The starting design is a 68-residue minibinder that lays its first and third helices against a largely helical face of its target, a DUF2524 domain-containing protein from Bacillaceae. All structures and binding effects described here are computed predictions, and none has been measured.

Target sequence: MAERTHLEHFLEKAETTLEEAQKTFDDSQRVQEGDYGEYIQAQRNLQELNDELGTLMHAATPEQRDQLYRTQIQVNQLQNHFILKR

Starting design: PPEVVRQSTKLRDKLKREAKGVSKDDAKVLKRAINKIEKVLREGDLDKIQVVYDSSAQDLTKILLAQQ

Predicted starting complex, target first:
Amino acid sequence: MAERTHLEHFLEKAETTLEEAQKTFDDSQRVQEGDYGEYIQAQRNLQELNDELGTLMHAATPEQRDQLYRTQIQVNQLQNHFILKR
Amino acid sequence: PPEVVRQSTKLRDKLKREAKGVSKDDAKVLKRAINKIEKVLREGDLDKIQVVYDSSAQDLTKILLAQQ
Repeated sequence: MAERTHLEHFLEKAETTLEEAQKTFDDSQRVQEGDYGEYIQAQRNLQELNDELGTLMHAATPEQRDQLYRTQIQVNQLQNHFILKR
Repeated sequence: PPEVVRQSTKLRDKLKREAKGVSKDDAKVLKRAINKIEKVLREGDLDKIQVVYDSSAQDLTKILLAQQ
């Protein structure tokens, strides 16, 4: 069972990280090349969320897994945008 | 074609391009991922394709981020 406070902190961090990464991706679509450092950092932040999701899923109750699964879908979808962009 | 098939084809092509610019050990990882993607695409099982896609995308992401 994942610690409830730890789960709450993770979900808040994930929401912020997803919002910032989405903005970084959208910006990269509008400007030529964009800020490469910000793009790479956003990819790192998303990968860290993915790694942390794996750990939390292992310890989660079924209800906690449902919350984490929804976040995992969002992280995976955004990571796909980043990795498939040319 | 289903979206996961289209994305897997794009990922396979990207893996082929990236394998040319990484270490010999990393290239082996990417080549194995390419083979897995091609196998599941031939089999046509959408659930298996999604699983292999997720694993392969993670392999590529970790390799590219480690180069920074």

On binder helix 1, Q7 and L11 rest against target L84, K14 lies against target I83, and R17 sits near the like-charged target R86. On helix 3, Y53 hydrogen-bonds to target N80, and Q58 to target Q47 and Q79. Binder L60 meets target I83, K62 meets target Q47, and L65 lies across target Q43, R44 and Q47. The binder's last residue, Q68, reaches target I40 and R44. Each variant is compared with the baseline, meaning the best design so far.

P1S, at the binder's N-terminus, leaves predicted affinity about the same. Neither proline nor serine keeps up any contact with the target from this loop position, so exchanging the rigid ring for a small polar side chain has little to act on. The starting design remains the baseline.

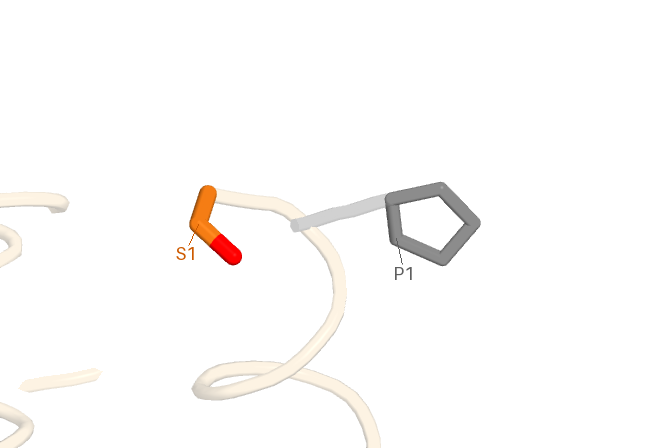
P1S with the old binder laid onto the new pose, the old side chain in gray and the new in orange; target residues, blue in close-ups, are too distant to appear. Each close-up shows one of several predicted models, with close polar atoms joined by dashes; the text counts only contacts that most of the models share.

Q58L, in helix 3, is strongly disfavored by the calculation. The glutamine amide hydrogen-bonds to target Q47 and Q79, whereas leucine has similar bulk and no polar group, and the variant cannot be placed reliably on the target. This patch of amides probably needs a partner that can hydrogen-bond. Q58 stays.

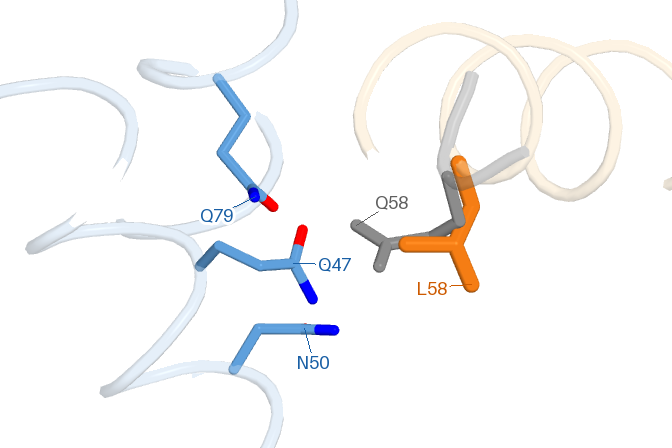
Q58L beside target Q47, N50 and Q79.

R17Q and Q58T together are predicted to bind more weakly, and neither is kept. R17Q removes a positive charge near target R86, which in principle relieves repulsion, but threonine is likely too short to reach the partners of binder Q58. The bound arrangement is uncertain, and the effects of the two substitutions cannot be separated.

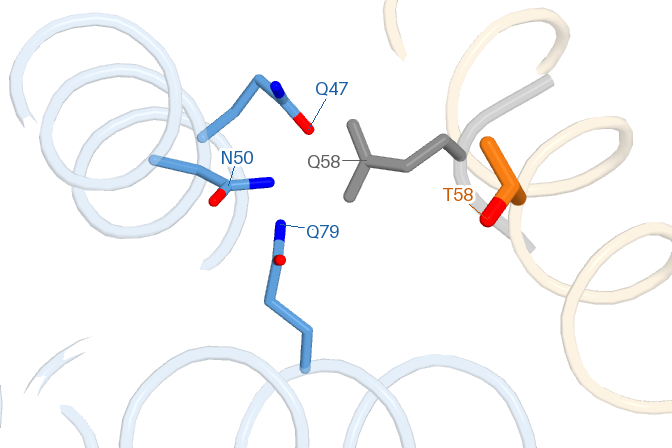
Q58T with target Q47, N50 and Q79.

With Q58V and L64K, both in helix 3, predicted affinity is much lower. Valine has no side-chain hydrogen bonds to offer and suits helices poorly, while lysine puts a charge where leucine grazed the hydrophobic target I83. Either could contribute, and no dependable complex emerges to tell them apart. The baseline is unchanged.

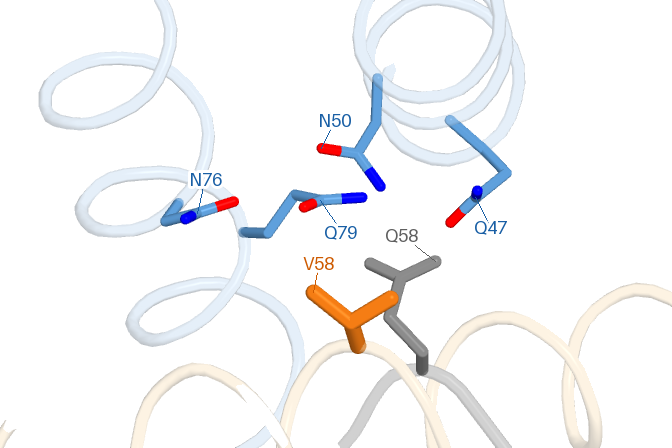
Q58V among target Q47, N50, N76 and Q79.

Q7W, in helix 1, ranks about level with the baseline. Glutamine leans on target L84, and the larger indole settles against target N80 instead. The exchange of contacts appears to be an even one, and the tryptophan is not carried forward.

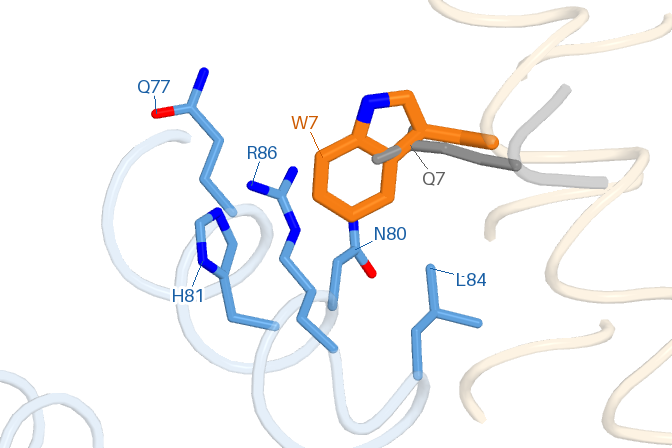
Q7W near target Q77, N80, H81, L84 and R86.

K62L, in helix 3, is expected to have little effect on affinity. Leucine rests against target Q47 as lysine does, suggesting that a hydrocarbon chain suffices for that contact. Binder Q58 loses its hydrogen bond to target Q79 at no evident cost, so that bond may be dispensable. K62 is retained.

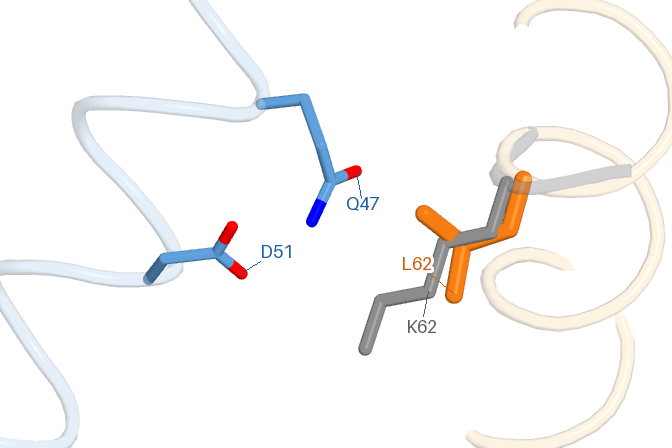
K62L next to target Q47 and D51.

P1S combined with I49T is predicted to bind more tightly, and the pair enters the baseline. Neither the N-terminus nor position 49 in helix 3 holds a lasting target contact, before or after. Elsewhere, binder D54 gains packing and a hydrogen bond with target N76, Q58 meets target N50 while giving up its bond to target Q79, and L65 parts from target Q47. Since P1S alone changed little, I49T or the combination may adjust how helix 3 sits, although the contacts do not show how.

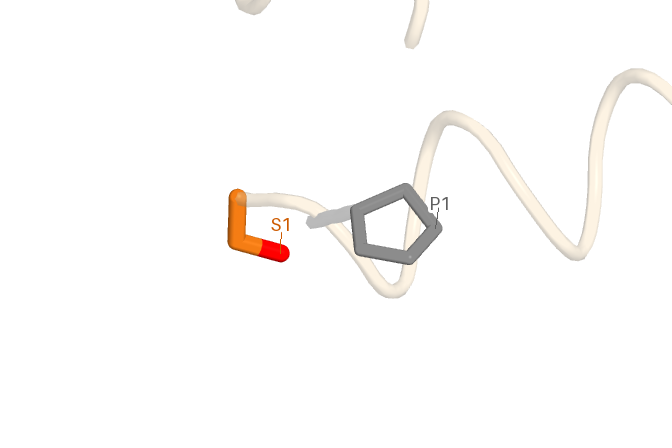
P1S with the old binder laid onto the new pose and no target residue near enough to draw.

D54T with K62N ranks far worse, and the model no longer settles on a trustworthy complex. In the baseline, binder D54 hydrogen-bonds to target N76, while K62 lies along target Q47 and forms a salt bridge with target D51. Asparagine lacks the length and charge of lysine, and threonine puts a branched side chain into the helix at 54. The loss could come from either substitution, and both are dropped.

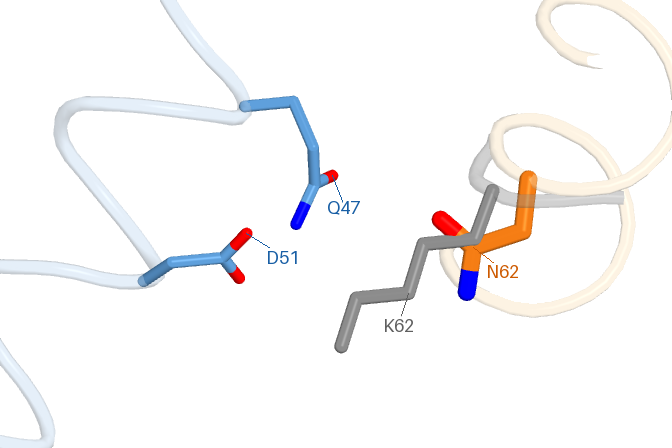
K62N with target Q47 and D51.

Q68F, at the binder's C-terminus, is expected to reduce affinity. The ring keeps the contact with target I40 and adds packing against target Y36. Farther off, however, binder K14 loses its hydrogen bond to the backbone of target R86, and D54 lets go of target N76. Fitting the ring at one end may shift the binder enough to loosen the rest, and Q68 stays.

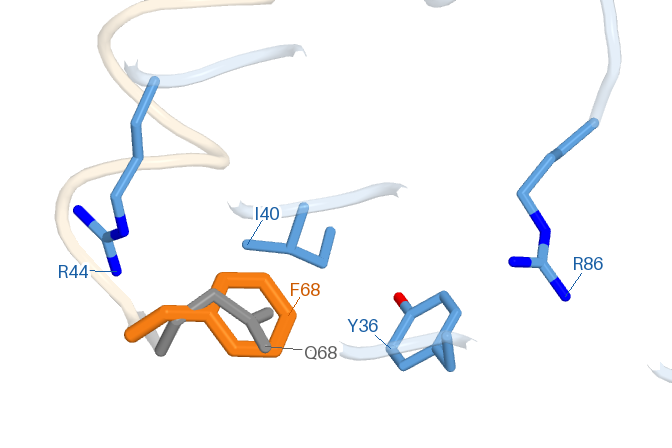
Q68F alongside target Y36, I40, R44 and R86.

For K14D, in helix 1, predicted affinity is far lower. The baseline lysine stretches along target I83 and R86 and hydrogen-bonds to the latter's backbone, while the aspartate variant has no reliable placement. A negative charge might look attractive beside an arginine, but the lysine's long chain and hydrogen-bond donor seem to matter more. The substitution is discarded.

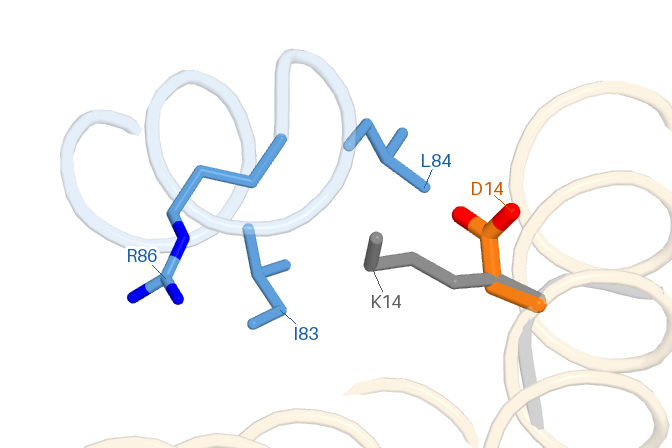
K14D laid onto the earlier design's pose, with target I83, L84 and R86.

The calculation heavily disfavors K14Y paired with T61S, and the baseline stands. Tyrosine replaces the flexible lysine with a rigid ring, and serine removes a methyl group from a helix 3 residue that only brushes target Q47, Q79 and I83. The variant's position on the target is uncertain. The result fits a preference for lysine at 14, but T61S may share the responsibility.

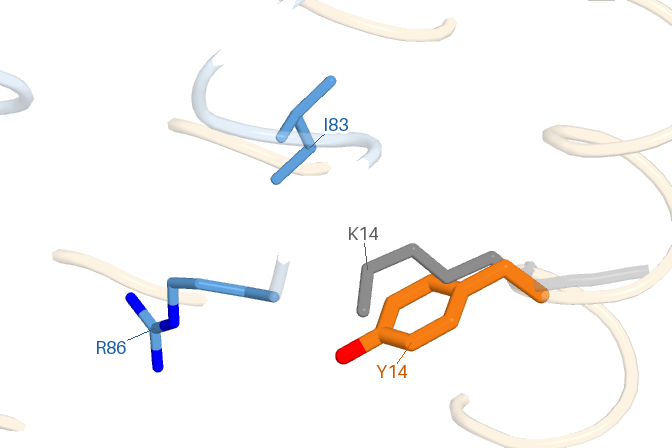
K14Y laid onto the earlier design's pose, beside target I83 and R86.

D54N, in helix 3, is favored by the calculation and joins the baseline. Asparagine stays against target N76 but does not keep the aspartate's hydrogen bond, so the contacts alone do not explain the gain. One plausible reading is that a neutral amide costs less to withdraw from water than a carboxylate does, in a patch formed by the uncharged target N76 and N80.

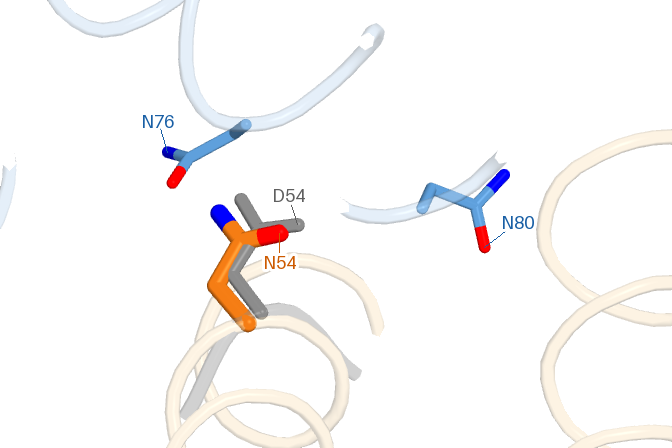
D54N facing target N76 and N80.

Y53L, one residue earlier in helix 3, is predicted to bind much more tightly and is carried forward. Tyrosine lies against target N80 and hydrogen-bonds to it, whereas leucine hardly reaches it. With the ring gone, binder N54 takes up a hydrogen bond to target N80 and K10 comes against target L84, although Q7 loses its own bond to target N80. The smaller, helix-friendly leucine may let its neighbors seat better, which would mean that the tyrosine was in the way despite its contacts.

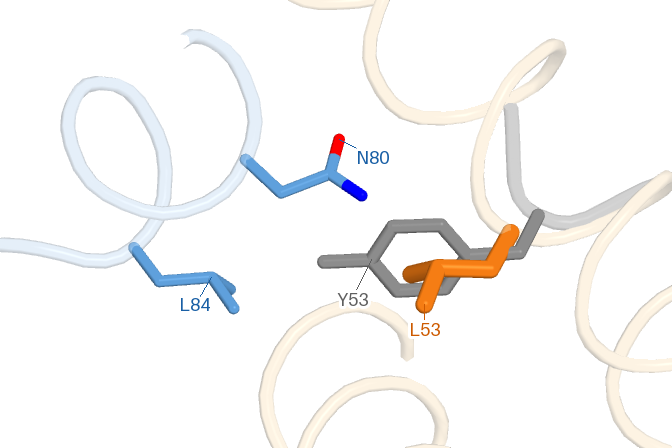
Y53L near target N80 and L84.

V52A makes no appreciable difference to predicted affinity. Neither valine nor alanine engages the target consistently from this helix 3 position, which probably explains why trimming the side chain is tolerated. The baseline keeps valine.

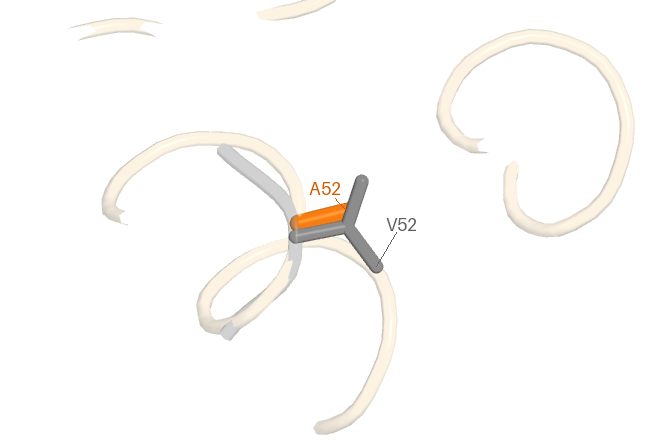
V52A, with no target residue close enough to be shown.

Q58H ranks worse than the baseline. Histidine preserves the hydrogen bond to target Q47 and the contact with target N50, but it no longer nestles against target Q47. Binder K62 also loses its salt bridge to target D51, while L65 regains contact with target Q47. Hydrogen bonding alone thus seems insufficient at 58, where the slim, flexible glutamine may fit better than a ring. Glutamine is kept.

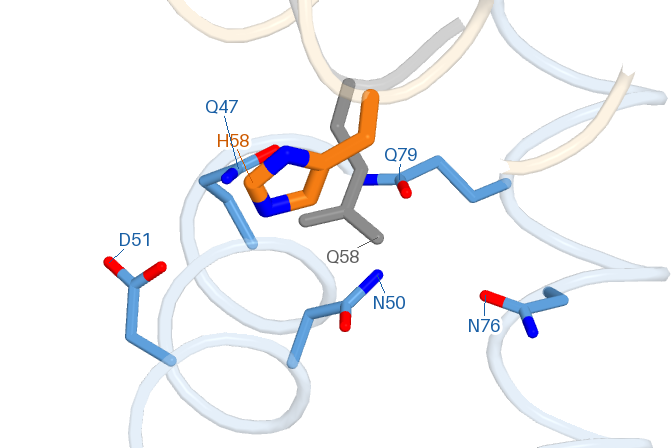
Q58H surrounded by target Q47, N50, D51, N76 and Q79.

L65W, near the end of helix 3, is expected to reduce affinity sharply and is not adopted. Leucine fits against target Q43 and R44, whereas tryptophan lies on target R44 and Q47, and binder Q68 loses a hydrogen bond to target Y36. The indole is probably too bulky for the leucine's place and disturbs the binder's C-terminus.

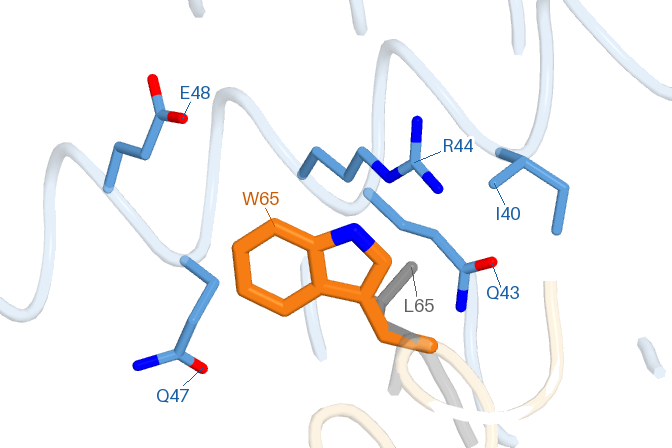
L65W with target I40, Q43, R44, Q47 and E48.

K10E, in helix 1, is neither favored nor disfavored by the calculation. Lysine rests against target L84, and glutamate only skims it. With both the charge reversed and the contact loosened to little effect, this position appears to contribute little. K10 remains.

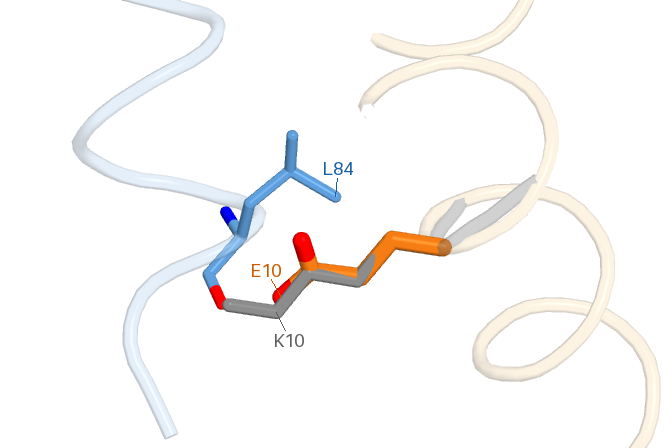
K10E beside target L84.

The best design overall carries P1S, I49T, Y53L and D54N. It is predicted to bind far more tightly than the starting design, and its interface is modelled with confidence.

Final design: SPEVVRQSTKLRDKLKREAKGVSKDDAKVLKRAINKIEKVLREGDLDKTQVVLNSSAQDLTKILLAQQ

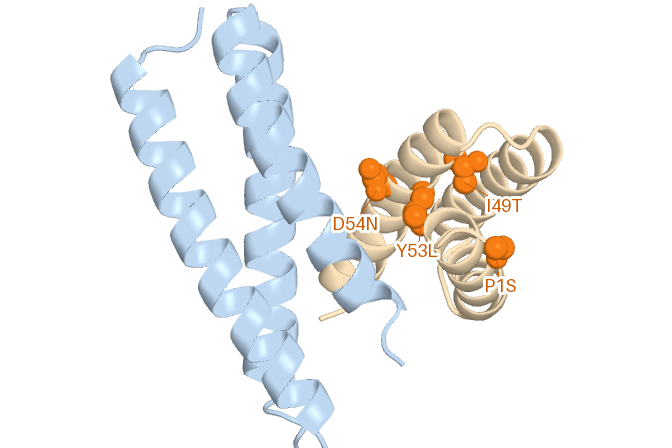
The whole final complex, with the target in pale blue, the binder in pale orange and the side chains that differ from the start as orange spheres.

Against this target, the predictions favor a binder that meets amides with amides. On helix 3, that means glutamine at 58 for target Q47 and N50, and asparagine in preference to aspartate at 54 for target N76 and N80. Beside them, position 53 does much better with leucine than with tyrosine. Leucine also suits position 65, against target Q43 and R44, and glutamine suits position 68, next to target Y36 and I40. The hydrophobic target I83 and L84 are covered by binder L11, L60 and the long side chain of K14, of which only K14 was varied. Binder K62 pairs with target D51 in the final model, though leucine served about equally well in the starting design. Threonine at 49 may help indirectly, but was tried only with P1S.

The calculations argue against leucine or histidine at 58, aspartate at 14, and aromatic rings at 53, 65 and 68. Threonine or valine at 58 and tyrosine at 14 also fare poorly, though only in paired substitutions. Binder positions 1, 7, 10 and 52 each accept the replacement tried with little predicted effect, and they are the likeliest places to allow variation.